The target is Arabidopsis thaliana chloroplastic/mitochondrial phenylalanine-tRNA ligase: AVDIGGVAIARNDVVREDDPTNNVPDSIFSKLGMQLHRRDKHPIGILKNAIYDYFDSNYSNKFEKFEDLSPIVTTKQNFDDVLVPADHVSRSLNDTYYVDSQTVLRCHTSAHQAELLRKGHSRFLVTGDVYRRDSIDSTHYPVFHQMEGFCVFSPEDWNGSGKDSTLYAAEDLKKCLEGLARHLFGSVEMRWVDTYFPFTNPSFELEIYFKEDWLEVLGCGVTEQVILKQSGLENNVAWAFGLGLERLAMVLFDIPDIRFFWSSDERFTSQFGKGELGVKFKPYSKYPPCYKDISFWISDLFTENNFCEVVRGIAGDLVEEVKLIDQFTNKKKGLTSHCYRIVFRSMERSLTDEEVNDLQSKVRDEVQKKLNVELR

The starting binder is a 120-residue nanobody: QVQLVESGGALVQPGGSLRLSCAASGFFFSDYAMQWYRQAPGKEREWVAVIKMSGDRTGYEDSVKGRFTISRDDARNTVYLQMNSLKPEDTAVYYCAARYIYNWETEDHWGQGTQVTVSS

Co-folded model of the target and the binder:
């Protein structure tokens, strides 16, 4: 069992082999409760605390902080409350971890927005682990961390300003987030990019020029009025922003592979002992990769996400990348073959040929059994 | 697998017109904002136009407003760029991009590009 928000969560509350709508594997359950964002001497926690410091210093502690909300949420919270279209691919079992037909592991911290508004919170930050079925490479991992901010304004805030409510909120938002970006990255060139999110209008992305490239820092916007009306705030305007903590931490600390965030190796963890921004991660060694290819005729059960889940279930963090390298369709038989390259590389040691061959053998066996593919 | 295949690039005289197409497969087309970018030799890739999911909401870079029109046909999984009143400055490789929007995050998938050359 793991304890989140004062509630003990048992394995069978999340992993239900007897429910055909449950797709949460043990490898994902093992991440529940780890809460990297709550560790003051972990890059994710250090970054969260630096963002908190900005808001505390510039907003007089007026932003309430929620970092221990349960990741088990309803589909209404995760999708409907944030205006995700009914036909959006994120609602599928292929993209989202379902506990049952109406309960998921949250895909984003926005899942808590409506709940917090209904409880009367009007200025808050939400930080937490989020879960998405995903491919495997150095920047993709099925568990990562987000922070979301929300700020409600009343008519008293914009009356007398000479601005309509939307313009007032948008200008306040941009000033706030430019300040945040300077706090985290220093004096940097910034640009605002108009974009679209279903739950905001207008919508923006903030980019900074950092290390000779443009880096997306966050998405943000003025909250759609339908969301506010649904929470009894029809006379208000609000802004919101969201950011992925791993993406920013990888840049700020020079961490080259998202798997490092989950390492318990003291050679990683000891480098962040001061609990401060400004640390640059120094890799202890770059271990050799081993490449193994697997080819098969795909089935109706096959998706790349299903395949990557099988690989992660067997190899864990010993897999660095899974990449489709060839695809062939036999039109006479109506069969399609995929060839994937699996890159095995430990972040912590060299792997032996025997270890890699054993992992590959298990992958070959398991993909055949679970995904009903025909090996070539 | 996401695939974007541009077509329609050609050599055209100044003042002429050209229609680019981008055929998409491997994803739910209606869930994506579709965009055109271009890259002239020796320059950075620049945004040209966007058409948002399931709608008529469009956006254009200032230098192409009134001359270029982006459109989408969700039934055929295709996005178009109608380019009128072409100028030599429009010479570039034009790239189709599909922008997946998921919460606060975007992910772009790119085509291989199609060459447009405007010269007399």

The site includes a pocket lined by target Phe197, Phe199, Gly219, Cys220 and Ala240 through Gly242, with polar Ser110, Gln146 and Glu148 alongside. Further contact surfaces surround target Tyr196 and the loop carrying Asp87 and His88.

Numbering is sequential along each chain, not by antibody convention, and all substitutions are in the binder. Every structure and outcome here comes from computation, not measurement.

The first variant combines p.Lys52Asn and p.Trp104Lys. In CDR2, Lys52 hydrogen-bonds to the backbone of target Thr195 and rests on Tyr196. In CDR3, Trp104 fills the pocket and hydrogen-bonds to target Glu148. Predicted affinity is far lower, and no reliable binding arrangement emerges. Burying a charge in a largely nonpolar pocket is a plausible cause, though the substitutions cannot be judged separately.

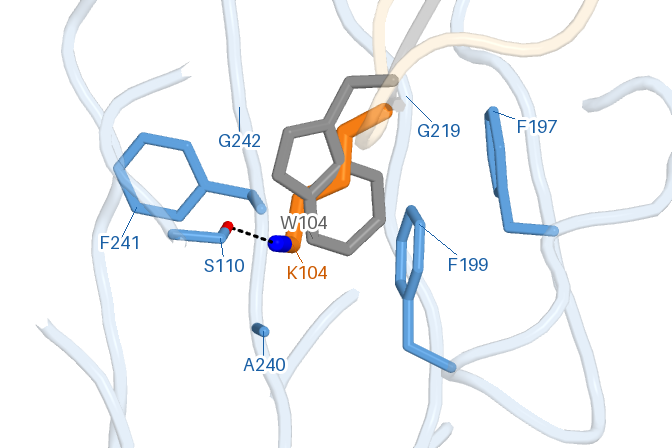
Binder p.Trp104Lys, with the old side chain gray, the new one orange, and target residues including Phe197 and Phe199 blue. Here and below, any dashes link polar atoms that lie close in one sampled model; the description keeps to bonds found in a majority of the models.

Again from the starting design, p.Lys52Tyr and p.Trp104Tyr put tyrosine at the same positions. This is expected to reduce affinity. Binder Tyr52 touches target Pro85 and hydrogen-bonds to Tyr196. Binder Tyr104 keeps much of the pocket packing but loses the bond to target Glu148, and the nanobody shifts. The smaller ring may be only a partial substitute for indole.

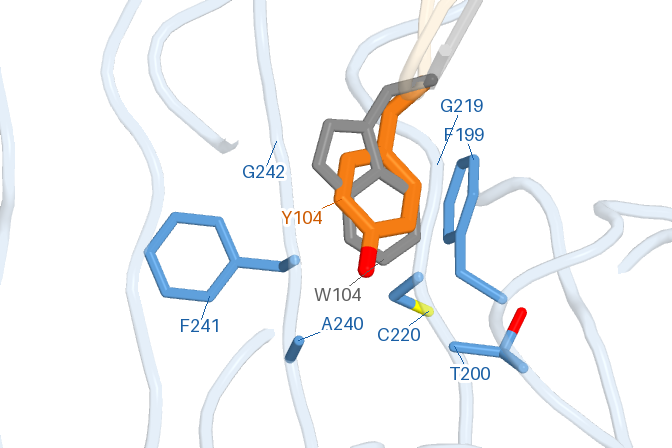
Binder p.Trp104Tyr beside target Phe199, Cys220 and Phe241.

Next come p.Arg99Tyr, at a CDR3 residue that grazes target Thr195 and Glu205, and p.Trp104Ala in the pocket. The calculation strongly disfavors the pair and cannot place the binder with confidence. A methyl group would probably leave most of the pocket empty.

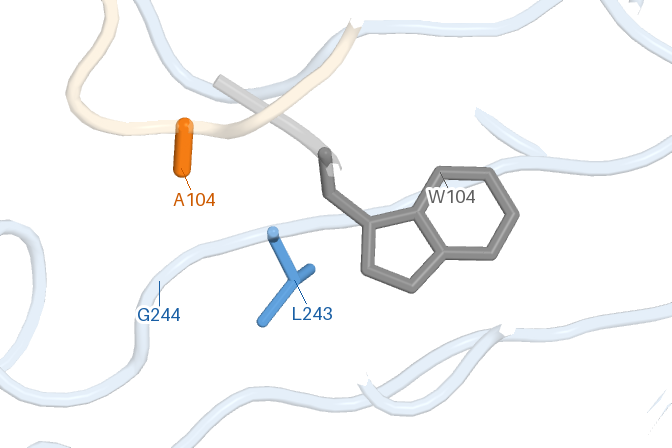
Binder p.Trp104Ala near target Leu243 and Gly244, with the old binder overlaid on the new pose.

Another variant pairs p.Lys52Ser, beside target Thr195 and Tyr196, with p.Asn103Gly, which removes a CDR3 side chain hydrogen-bonded to target His108, Ser110 and Gln146. Predicted affinity is far higher, and this becomes the current lead. Binder Ser52 still touches target Tyr196, Gly103 makes only glancing contacts, and binder Asp31 and Ala33 gain packing. Glycine may let the loop settle beside the pocket, or serine may relieve crowding. Either way, a model can lose hydrogen bonds and still improve.

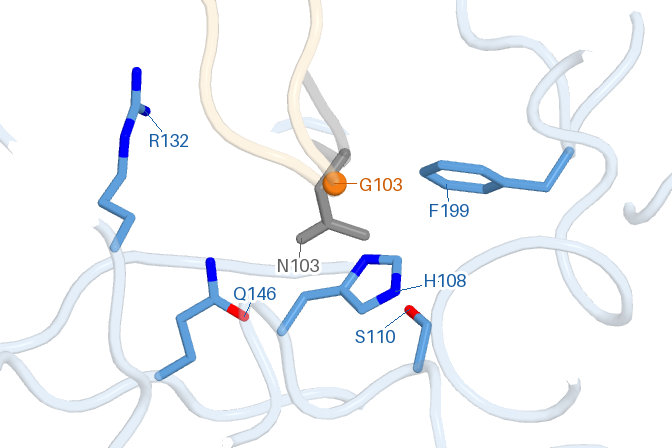
Binder p.Asn103Gly with target His108, Ser110 and Gln146.

On this background, p.Gly59Arg changes a CDR2 residue with no persistent target contact, while p.Trp104Asn replaces the pocket indole, now bonded to target Ser110 and Glu148. The variant is expected to reduce affinity sharply. Binder Arg59 reaches target Asn201 and Pro202, and binder Asn104 hydrogen-bonds to target Gln146. The pocket packing disappears, however, which likely outweighs these gains.

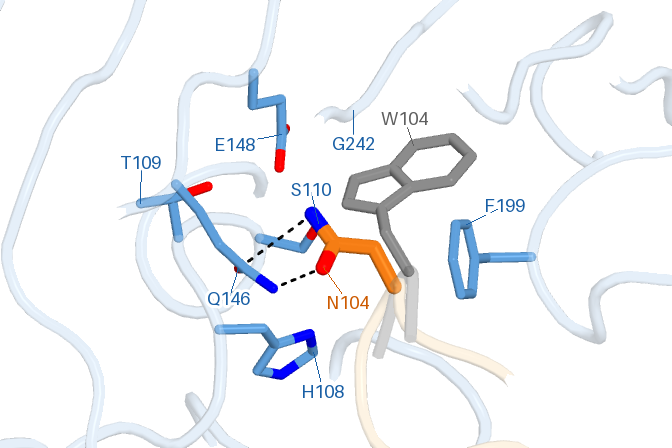
Binder p.Trp104Asn with target Ser110, Gln146, Glu148 and Phe199.

Within CDR2, p.Arg57Asn accompanies p.Gly59Ala. Unlike the unengaged Gly59, Arg57 lies against target Tyr196 and Asn201, bonds to the backbones of Phe197 and Thr200, and forms a salt bridge with Glu224. Predicted affinity is lower than for the current lead. Binder Asn57 only brushes the target and Ala59 finds no partner, suggesting that arginine's reach and charge matter.

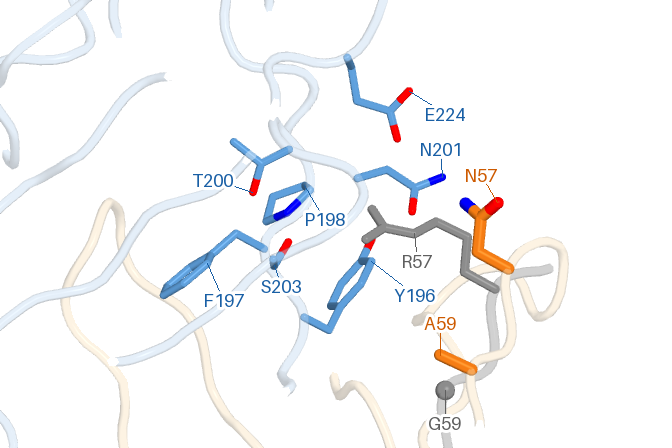
Binder p.Arg57Asn and p.Gly59Ala with target Tyr196, Asn201 and Glu224.

The next pair is p.Phe28Met and p.Tyr102Glu. In CDR1, Phe28 just reaches target Val89. In CDR3, Tyr102 nestles against target Ser90, Asp95, Cys107 and Arg132 and hydrogen-bonds to Thr96. The calculation disfavors this variant. Binder Met28 makes no lasting contact, while Glu102 gains a salt bridge to target Arg132 but loses Asp95, Thr96 and Cys107. The charge pairing may not repay the loss of the ring's broader fit.

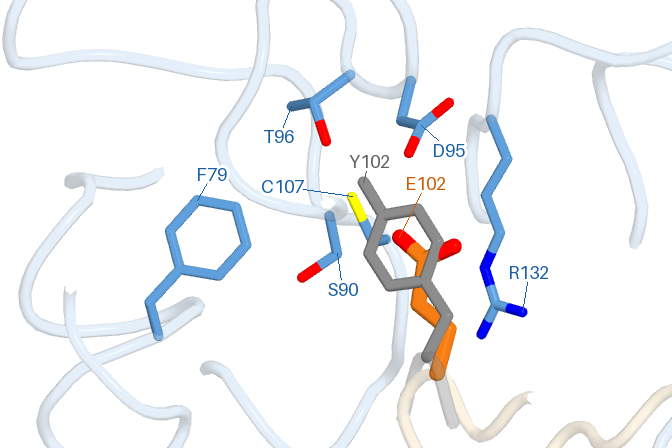
Binder p.Tyr102Glu among target Ser90, Asp95, Thr96 and Arg132.

With p.Phe28Arg and p.Gly59Ser, the changes fall on the ring that skims target Val89 and on the contact-free glycine. Together they are expected to enhance affinity, and both join the current lead. Binder Arg28 forms a salt bridge with target Asp87 and bonds to its backbone, while binder Ser59 hydrogen-bonds to target Asp194. Each gives an acidic residue a partner, so either could contribute.

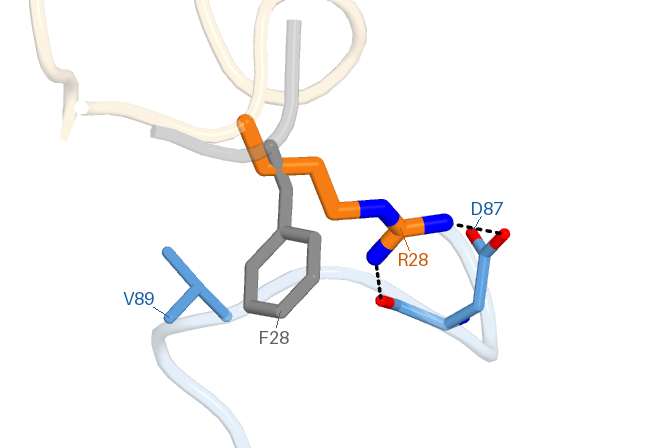
Binder p.Phe28Arg beside target Asp87 and Val89.

In CDR1, p.Asp31Leu comes with p.Gln35Lys. Asp31 packs and hydrogen-bonds at target His88 and Val89, whereas Gln35 has no regular partner. Predicted affinity is essentially unchanged, so the current lead stays. Binder Leu31 leans on target Asp87 and Val89, Lys35 stays unengaged, and binder Arg28 loses its hold on Asp87. New packing and lost polar contacts may cancel.

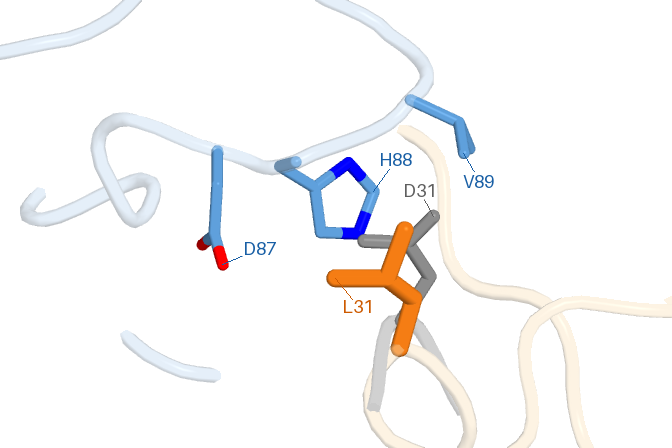
Binder p.Asp31Leu with target Asp87, His88 and Val89.

Then p.Val50Asn alters a CDR2 residue lightly touching target Thr195 and Tyr196, and p.Trp104Ile exchanges the pocket indole for a branched chain. Predicted affinity is far lower, with no dependable pose to inspect. Alongside the other replacements at 104, this suggests that hydrophobicity without a large, flat ring is insufficient, although Asn50 may also hurt.

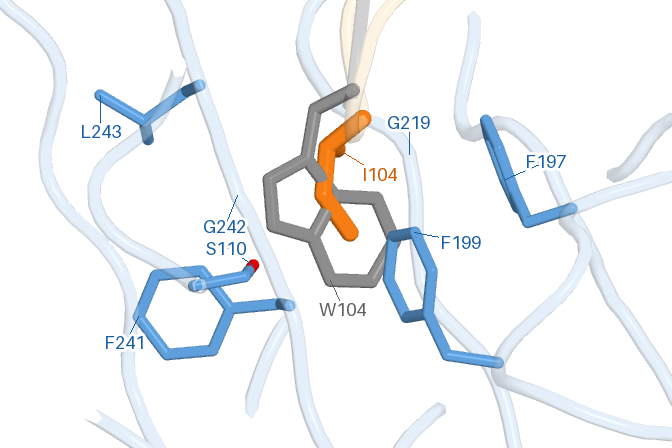
Binder p.Trp104Ile with target Phe197, Phe199 and Phe241.

The variant carrying p.Gln35Arg and p.Met53Tyr changes the idle glutamine and a CDR2 methionine lying against target Pro85, His88 and Tyr196. It is favored by the calculation and becomes the current lead. Binder Arg35 hydrogen-bonds to target Thr195 and forms a salt bridge with Glu205. Lysine made neither contact, so reach and geometry probably matter beyond charge. Binder Tyr53 keeps methionine's packing partners and adds a hydrogen bond to target His88. The gain could come from either substitution or both.

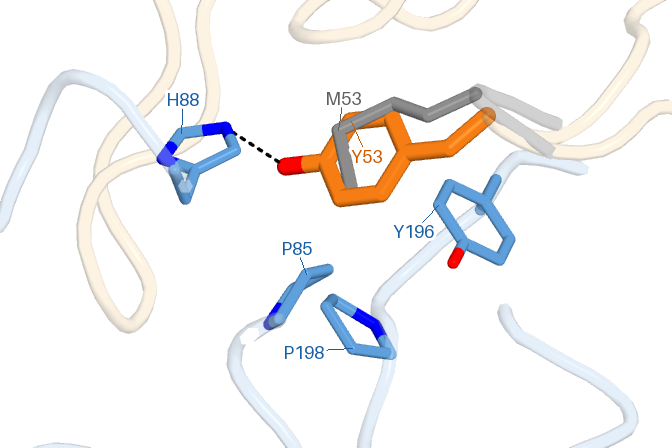
Binder p.Met53Tyr with target Pro85, His88, Tyr196 and Pro198.

Both p.Ser52Glu and p.Ile101Met affect residues touching target Tyr196, and Ile101 in CDR3 also meets target Phe197. The pair is expected to reduce affinity greatly. Both new side chains still reach Tyr196, but position 101 loses Phe197 and binder Asp31 loses contacts with target His88. Glutamate may be too bulky or awkwardly charged, and methionine may fit less snugly, though the contacts do not fully explain so large a drop.

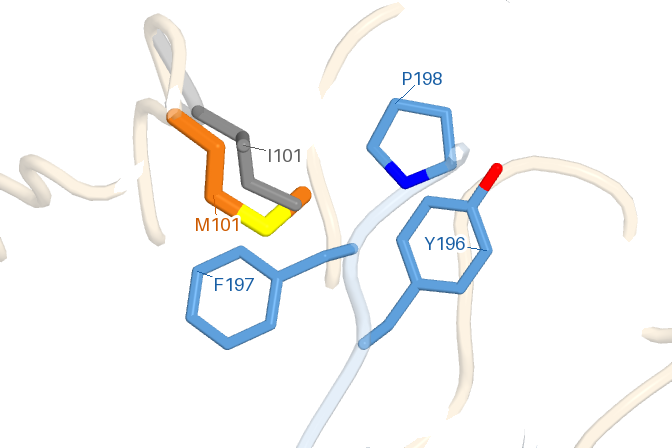
Binder p.Ile101Met beside target Tyr196, Phe197 and Pro198.

In CDR3, p.Tyr102Gln replaces the ring spanning target Ser90, Asp95, Thr96, Cys107 and Arg132, while p.Glu105Val replaces a side chain resting on target Phe144. The calculation shows no clear preference, and neither is kept. Binder Gln102 retains those partners except Asp95, Val105 still meets target Phe144, and both use their backbones to bond to target Arg132. Neutral glutamine seems to preserve more of tyrosine's role than glutamate did.

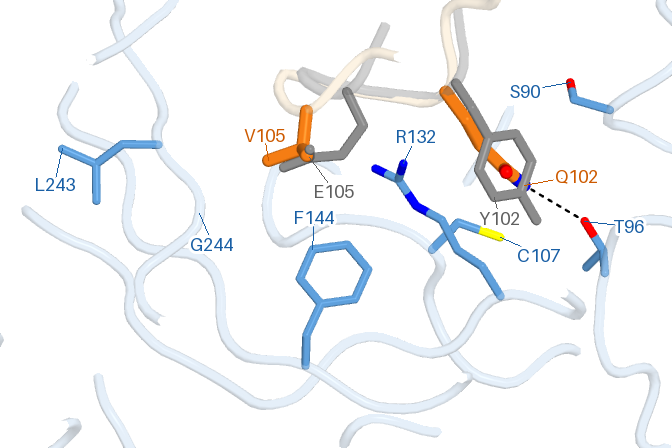
Binder p.Tyr102Gln and p.Glu105Val with target Thr96, Cys107, Arg132 and Phe144.

Aromatic rings enter through p.Val50Tyr and p.Glu105Phe, where the old residues touch target Thr195 and Phe144, respectively. Predicted affinity holds level, leaving the current lead in place. Binder Tyr50 spreads across target Asp194 to Tyr196 and bonds to the Thr195 backbone, while binder Phe105 turns to target Arg132. Binder Arg35 loses its salt bridge to target Glu205, perhaps offsetting the added packing.

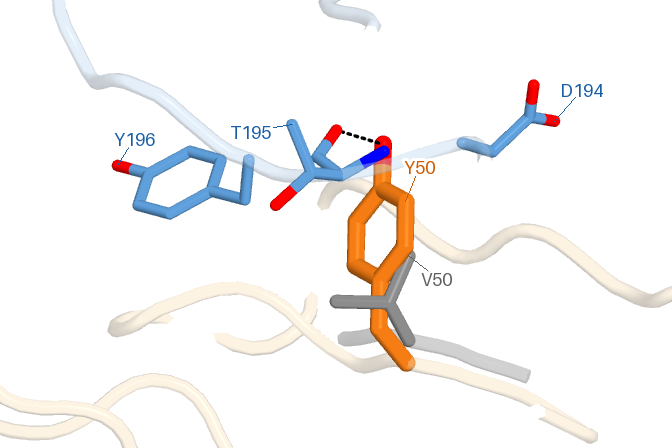
Binder p.Val50Tyr with target Asp194, Thr195 and Tyr196.

The best design overall carries p.Phe28Arg, p.Gln35Arg, p.Lys52Ser, p.Met53Tyr, p.Gly59Ser and p.Asn103Gly. Its interface is confidently modelled, and its predicted affinity is far higher than that of the starting design.

Its sequence is: QVQLVESGGALVQPGGSLRLSCAASGFRFSDYAMRWYRQAPGKEREWVAVISYSGDRTSYEDSVKGRFTISRDDARNTVYLQMNSLKPEDTAVYYCAARYIYGWETEDHWGQGTQVTVSS

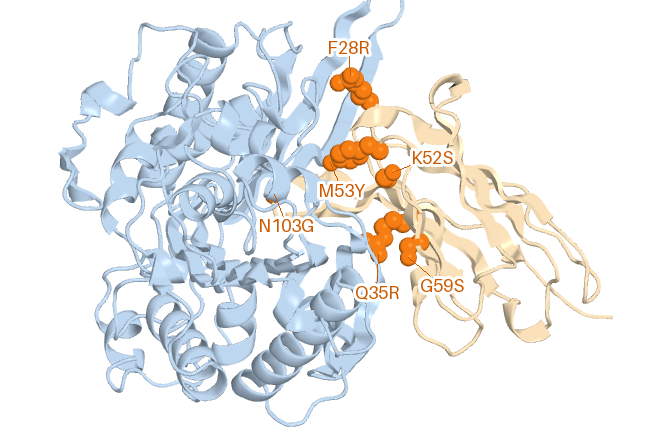
The final complex, with the target pale blue, the binder pale orange and side chains that differ from the start as orange spheres.

For this target, the predictions favor tryptophan at binder position 104, filling the pocket and bonding to target Ser110 and Glu148. Every variant replacing it is disfavored, the tyrosine one least severely, though each carries a second substitution. They also favor small residues at binder positions 52 and 103, with Tyr53 and Ile101 packing around target Tyr196.

Around that core, the preferred design sets binder Arg28, Arg35 and Arg57 against target Asp87, Glu205 and Glu224, respectively, and binder Ser59 against target Asp194. Binder positions 31, 50 and 105 appear more tolerant, and 102 accommodates tyrosine or glutamine. The paired substitutions argue against emptying the pocket, shortening binder Arg57, swapping Ile101 for methionine, or placing glutamate at 52 or 102.